# Shaping a nanobody against a Zoogloeaceae nuclease

The target is a nuclease (SNase domain protein) from Zoogloeaceae.

Target sequence: MTGYAAAALFTLGSLQTSSAYELTGRIISIADGDTVTLLDANLQQHKIRLSGIDAPERRQPFGNRSRLHLGALVFGRQVTADCPKTDRYNRAVCRLEVDGVDANLAQIEAGMAWHYKDYAREQRAPDRRRYAQAEDEARQSRRGLWADRAPVAPWDFRKARKNTPR

Starting nanobody, numbered sequentially along the chain: QVQLVESGGGLVQPRGSLRLSCAASGFIPGIRYMSWYRQAPGKEREMVSTISISSGRTNYSDSVKGRFTISRDNAKNTVYLHMNSLKPEDTAVYYCNAAVKGDFPWGQGTQVTVSS

The predicted pose of the binder on its target:
């Protein structure tokens, strides 16, 4: 009597649902105008991408100025980070608040970053509206990067560099 | 809307001291932070120190911590950078900057040279 079928157990990989969370700690480095490192009370480092914005790349016009502006707001300071999710690169995607200032919004207000609209539904509705309004205002006032007649979005800049031979 | 004027740069001997001043004018209530940055030849501009206007809290880069002090004089709308124990690597143009809602004005800079 033969016929033992080994049942292959397909474990359905559980989808890891992202839950909103909060980080508190000191900003110890600024990589660019939308990326920082937070050191928490347990001395763990968290790479944070500022939610809702996309800053000019380092080699892009206003890239360094955007980085310097964010640094003036948050570097070396104890901040509260409200993080709706962690992205696929293991970065916390957060809104940073320090001294009553939304640093993400401040980047937009100064023309140092774009409102990142591709995933607008992932942004809380009040923030989405405030960020959109702030960007419109910065454009109308020609603040920061908006002083350029034809500013290039960071996502277009990244695409153009991929297509240019070296 | 906000104008910044730096002064106090110059040539100084190693281990010497220097005080930089940054006078702000225009819409002072809109200023969130005032900061000092520096740029040495061939290097990127880097943050040196910041002071929050609302809280008075100060921050320093690791390279200057313990040697430099940022302070403000409310009556003169002026921020100072008191630099002690100066080293040749502190040689740079020092810039004052303000973070204002919707703006990020810079001063013209003041040269600090620490002789070797």

All structures and outcomes here come from computation, and none has been measured in the laboratory.

## The CDR2 and CDR3 contacts

The binder's R57 forms a salt bridge with target D99, while its A99 just grazes target L73. Does R57Q+A99V leave predicted binding intact?

Result: Yes, and it improves it, so this candidate becomes the running best. Q57 gives up the salt bridge, but V99 rests against target A72 and L73, and binder K65 is no longer near the like-charged target R26. Better cover of a hydrophobic helix surface may outweigh the lost charge pair.

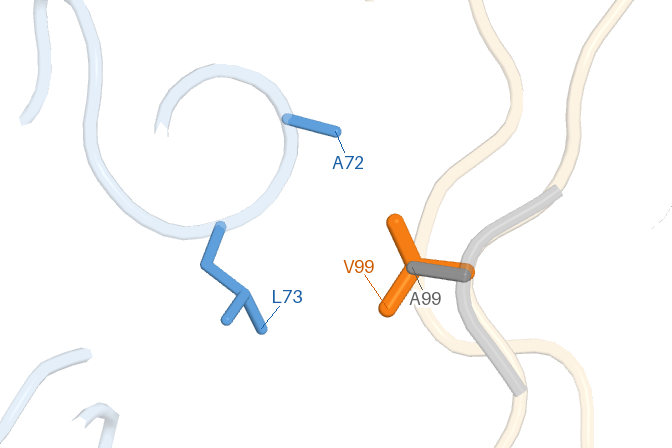
A99V beside target A72 and L73, with the old side chain gray, the new one orange and target residues blue. Here and below, any dashes link polar atoms that lie close in one sampled model; only those that persist from model to model count as bonds in the text.

Binder N59 hydrogen-bonds to the backbone of target F75 and touches G76. The backbone of binder G102 bonds to target R143, and binder F104 covers target L68, H69, A72 and M112. Is N59Y+G102F+F104L predicted to bind worse?

Result: No, better, and all three mutations carry forward. Y59 spans target R26, F75 and G76, and F102 lies against target E109 and R143. L104 keeps only target H69 and A72, so the two new rings probably compensate for the one removed.

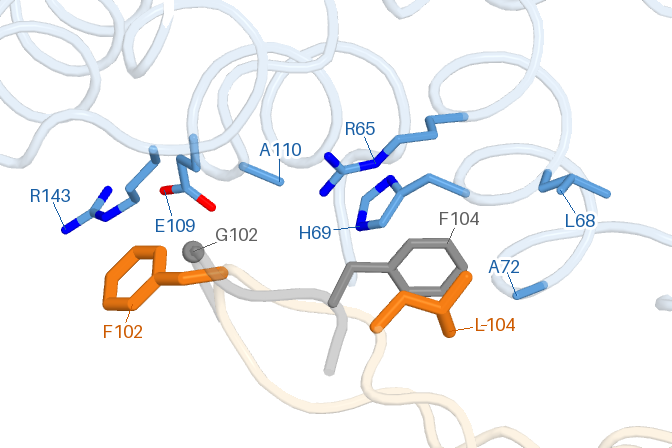
F104L and G102F with target L68, H69, A72, E109 and R143.

In the running best, R32 bonds to the backbone of target D99, Y59 spans target R26, F75 and G76, and V99 meets target A72. Is R32K+Y59W+V99M expected to give the target a stronger partner?

Result: No, a much weaker one. M99 reaches target L73, but K32 finds no lasting contact. W59 trades target R26 and F75 for R77, which loses its hydrogen bond to binder T50, perhaps because the larger ring crowds it.

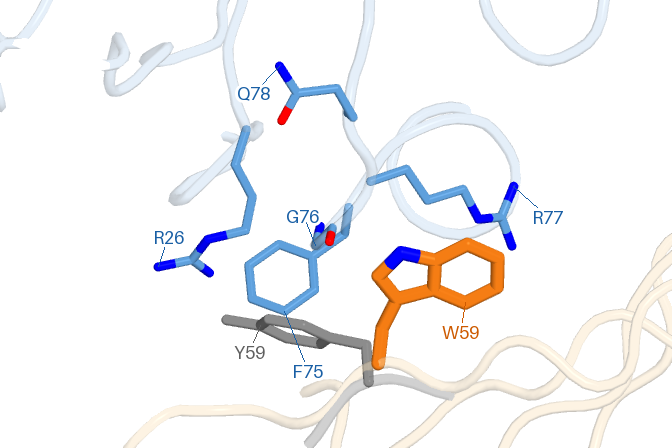
Y59W with target R26, F75, G76 and R77.

## The aromatic side chains of the loops

Binder Y33 lies against target L73 and R77 and hydrogen-bonds to target D99. Binder L104 touches target H69 and A72. With Y33F+L104Y, is modelled binding tightened or loosened?

Result: Loosened considerably, by the look of it. F33 has no hydroxyl to offer target D99 and slips off L73. That may be the cost, though the contacts do not settle it: Y104 gains bonds to the target backbone, and binder S52 and S55 now bond to target D99.

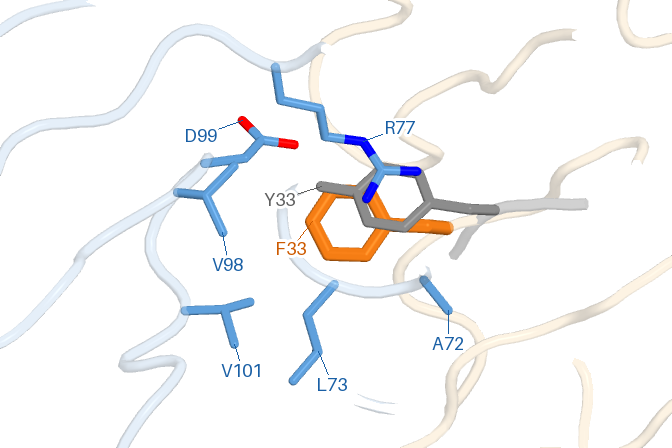
Y33F with target L73, R77, V98 and D99.

Binder Y59 covers target R26, F75 and G76, binder V99 meets target A72, and binder F102 leans on target E109 and R143. If Y59N+V99A+F102Y were made, would predicted binding suffer?

Result: Yes, badly. N59 keeps only target G76 and Y102 only target R143, while A99 still touches target A72. The whole binder shifts and its L104 loses hold of the helix, suggesting that these side chains together help seat it.

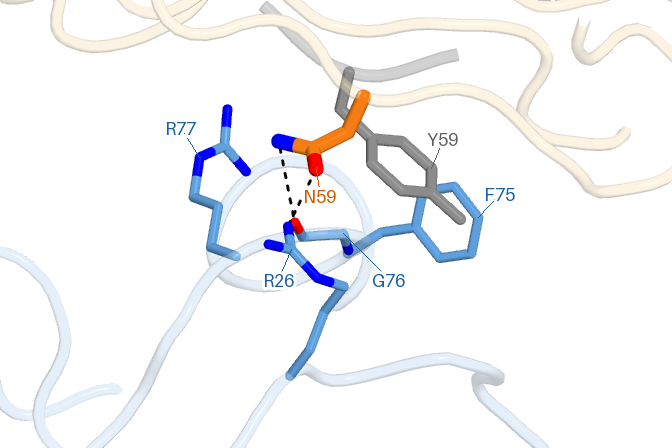
Y59N with target R26, F75 and G76.

Aliphatic side chains now replace binder Y33, which holds target L73, R77 and D99, and binder V99, which sits on target A72. Is Y33I+V99L a predicted upgrade?

Result: No, a downgrade. I33 retains only target R77. L99 adds target L73, but binder Y37 loses its bond to the backbone of target A72. Isoleucine probably cannot replace the reach and polar tip of tyrosine.

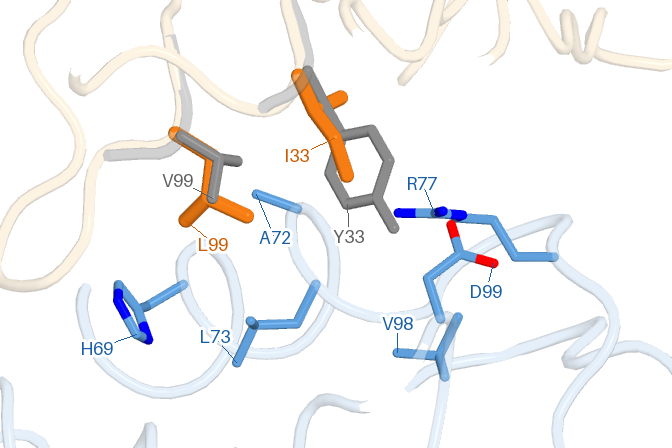
Y33I and V99L with target A72, L73, R77 and D99.

## Around the target's G76 loop

Binder Y59 lies across target R26, F75 and G76, whereas binder D103 only brushes target H69. Does Y59K+D103Y leave computed binding intact?

Result: No, it impairs it severely. K59 touches only target G76, and Y103 finds no stable partner. Lysine may be a poor neighbour for the positive target R26, although losing the binder's aspartate could also matter.

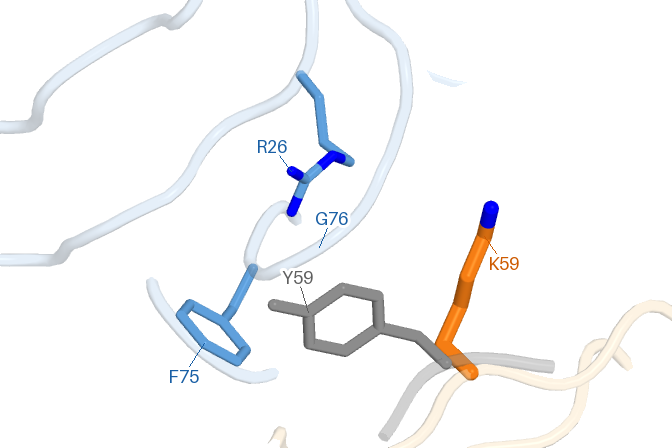
Y59K with target R26, F75 and G76.

Binder S52 has no lasting contact, and binder Y59 still covers target R26, F75 and G76. Is S52T+Y59S predicted to bind worse?

Result: No, better, and this candidate is the new running best. T52 merely grazes target R77, but S59 hydrogen-bonds to the backbone of target G76. In the binder's framework, Y37 gains a bond to the backbone of target L68, and the R45 backbone gains one to target R67. A small polar residue may let the surfaces settle together more closely.

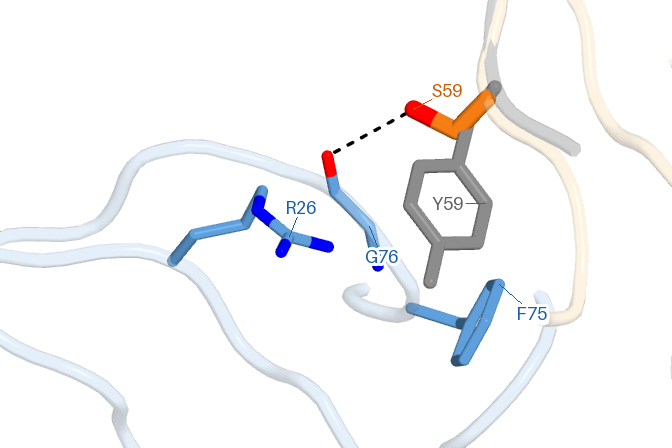
Y59S with target R26, F75 and G76.

## The target helices and neighbouring R77

Binder Y33 engages target L73, R77 and D99, and binder V99 rests on target A72. Is Y33L+V99T expected to make a stronger partner than the running best?

Result: No, a far weaker one. L33 only skims target A72 and R77, as T99 does target A72 and L73. Threonine has roughly valine's shape, but its hydroxyl probably suits this nonpolar patch less well, and leucine cannot bond to target D99.

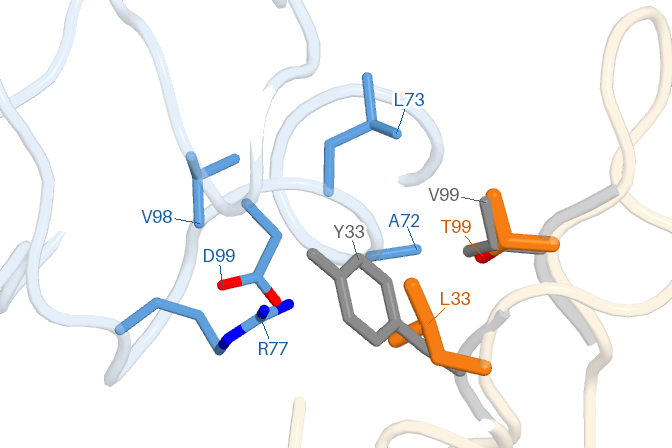
Y33L and V99T with target A72, L73, R77 and D99.

Binder R32 now only brushes target D99 and V101, while binder F102 lies against target E109 and R143. With R32W+F102V, is predicted binding tightened or loosened?

Result: Greatly loosened, it appears. W32 gains target L73 and V101, and V102 keeps both of the ring's partners, yet binder R45 loses target R67 and L68. A local gain may have come at the expense of the framework's fit.

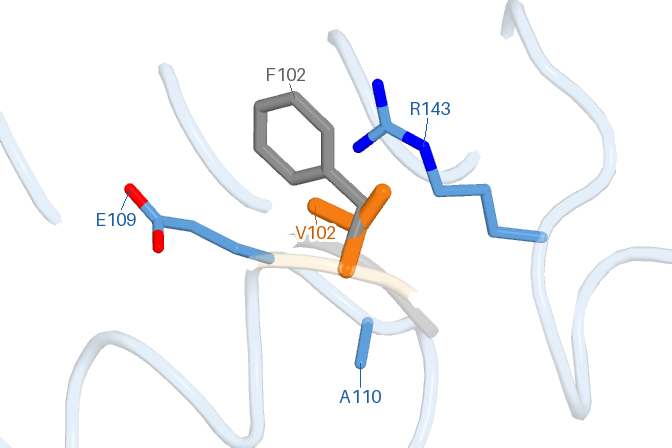
F102V with target E109, A110 and R143.

Binder I51 makes only glancing contact with target R77, as does binder N97 with target A72. If I51Y+N97M were made, would modelled binding suffer?

Result: Yes, heavily. M97 settles against target A72, but Y51 holds nothing on the target. Binder T50 and S59 lose their hydrogen bonds to it, and binder R45 leaves target L68. The added bulk may displace neighbours that were already well placed.

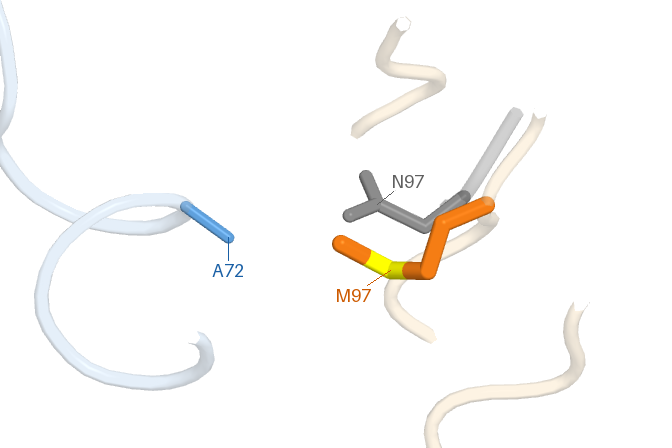
N97M with target A72.

Two binder hydroxyls are at stake next: Y33 bonds to target D99 while touching L73 and R77, and S59 bonds to the backbone of target G76. Is Y33T+S59A a predicted upgrade?

Result: No, a downgrade. T33 scarcely reaches target A72 and R77, and A59 touches target F75 and G76 without a hydrogen bond. Binder T52 gains a bond to target R77, apparently too little to compensate.

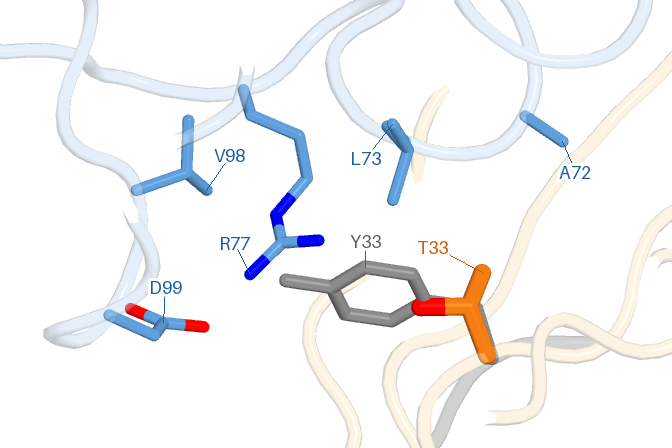
Y33T with target A72, L73, R77 and D99.

Binder T52 grazes target R77, binder N97 grazes target A72, and binder L104 sits on target H69 and A72. Does T52D+N97V+L104R leave predicted binding intact?

Result: No, it impairs it greatly. The binder cannot be placed reliably, so there are no new contacts to read. One plausible problem is the long, charged arginine at a spot where leucine fitted against the helix.

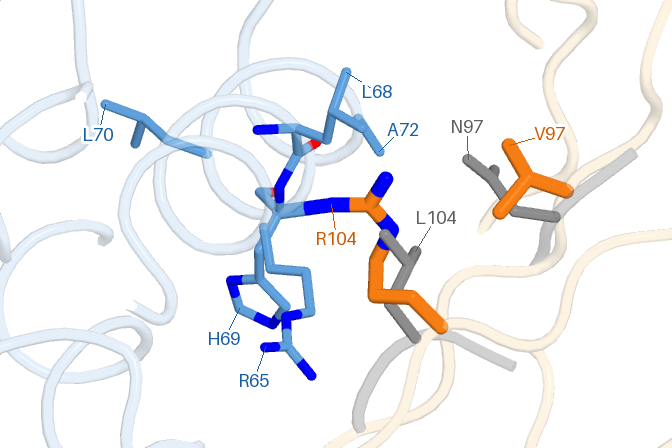
L104R and N97V with target L68, H69 and A72.

## The CDR3 tip and target R143

Binder F102 leans on target E109 and R143. Binder R32 lightly touches target D99 and V101, as binder D103 does target H69 and A110. Is R32L+F102Y+D103H expected to bind worse?

Result: Yes, far worse. Y102 keeps both partners, while L32 and H103 make no persistent contact. These small contact changes do not explain so large a drop, though removing two charges could affect loop shape or longer-range attraction.

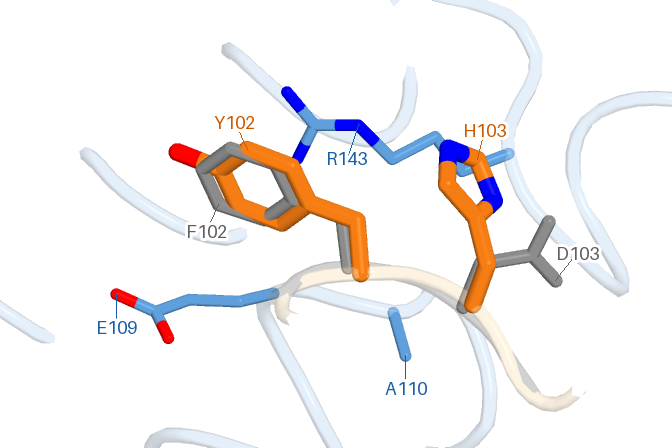
F102Y and D103H with target E109, A110 and R143.

On the binder, Y33 holds target L73, R77 and D99, V99 meets target A72, and F102 meets target E109 and R143. Is Y33G+V99F+F102Y predicted to give the target a stronger partner?

Result: No, a much weaker one. F99 spreads over target H69, A72 and L73, and Y102 keeps its partners. However, G33 loses touch with the target, and binder T50 and S59 lose their hydrogen bonds. More helix contact seemingly cannot repay the losses around target R77.

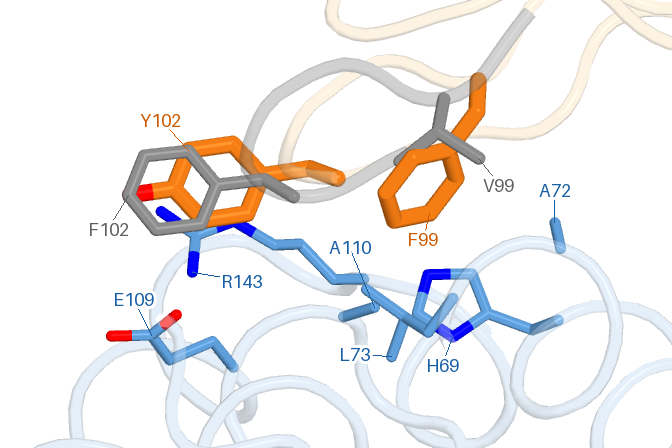
F102Y and V99F with target H69, A72, L73, E109 and R143.

## Target R77 and D99

Binder Y33 lies along the positive target R77 and also contacts L73 and D99. Binder N97 skims target A72, and binder F102 rests on target E109 and R143. With Y33D+N97L+F102H, is computed binding tightened or loosened?

Result: Loosened, and by a wide margin. D33 forms a salt bridge with target R77, H102 bonds to target R143 but leaves E109, and L97 still only skims target A72. Binder T50 and S59 lose their hydrogen bonds. The new polar pairs, which must compete with water, may be worth less than the contacts they replace.

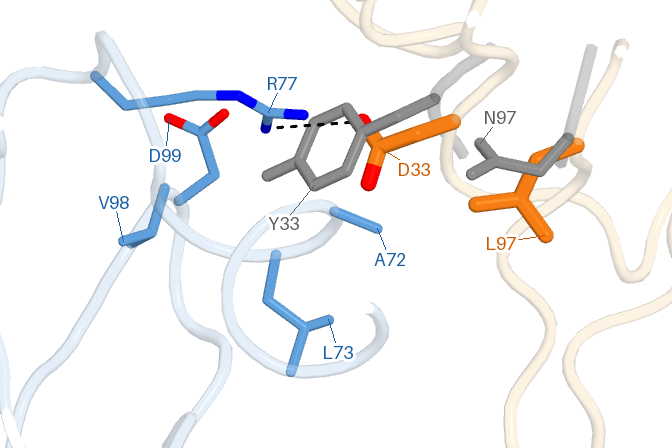
Y33D and N97L with target A72, L73, R77 and D99.

Binder T50 touches and hydrogen-bonds to target R77, which binder I51 only brushes. If T50R+I51S were made, would predicted binding suffer?

Result: Yes, severely, and no trustworthy bound arrangement emerges. Arginine at binder position 50 would probably crowd and repel target R77, while losing isoleucine might weaken the support beneath CDR2.

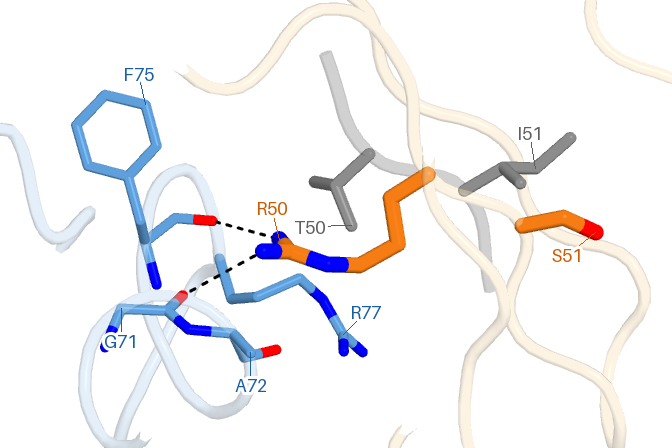
T50R and I51S with target A72, F75 and R77.

Binder Y33 rests on target L73 and R77 and bonds to D99, while binder S59 bonds to the backbone of target G76. Is Y33F+S59R a predicted upgrade?

Result: No, a steep downgrade. F33 keeps target L73 and R77, and R59 still bonds to target G76. The bond to target D99 disappears, as does that between binder R45 and target R67. The missing hydroxyl is again a suspect, though the bulky arginine may share the blame.

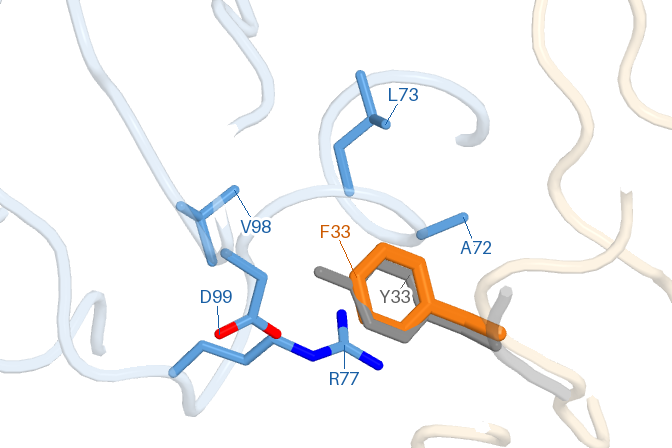
Y33F with target L73, R77 and D99.

## The whole interface

The best design overall is the S52T+Y59S candidate, which differs from the start by S52T+R57Q+N59S+A99V+G102F+F104L. It is predicted to bind far better than the starting nanobody, and its interface is modelled with confidence.

Final sequence: QVQLVESGGGLVQPRGSLRLSCAASGFIPGIRYMSWYRQAPGKEREMVSTITISSGQTSYSDSVKGRFTISRDNAKNTVYLHMNSLKPEDTAVYYCNAVVKFDLPWGQGTQVTVSS

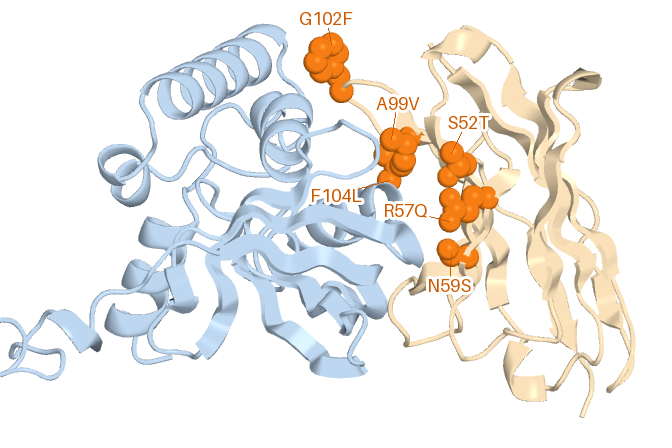
The final complex, with the target pale blue, the binder pale orange and side chains that differ from the start as orange spheres.

Every candidate changes several residues, so preferences at single positions are inferences. The most consistent is for tyrosine at binder position 33, with its ring against target L73 and R77 and its hydroxyl bonded to target D99. Every candidate that replaces it is predicted to bind worse.

In CDR2, the predictions favor small hydroxyl-bearing side chains, with T50 bonding to target R77 and S59 to the backbone of target G76. In CDR3 they favor nonpolar ones: V99 on target A72, L104 on target H69 and A72, and F102 against target E109 and R143.

The binder's unchanged framework supplies the rest. Y37, R45 and W106 gather around target L68, M47 meets target F75, and E44 forms salt bridges with target R58 and R67.

The predictions disfavor candidates with positive charge at binder positions 50, 59 or 104, anything larger than valine at 99, or a polar ring at 102. Even the lightly engaged binder positions 32, 51, 97 and 103 call for caution. Above all, the predictions favor preserving the hydrogen bonds to target G76, R77 and D99 over adding bulk to gain contact elsewhere.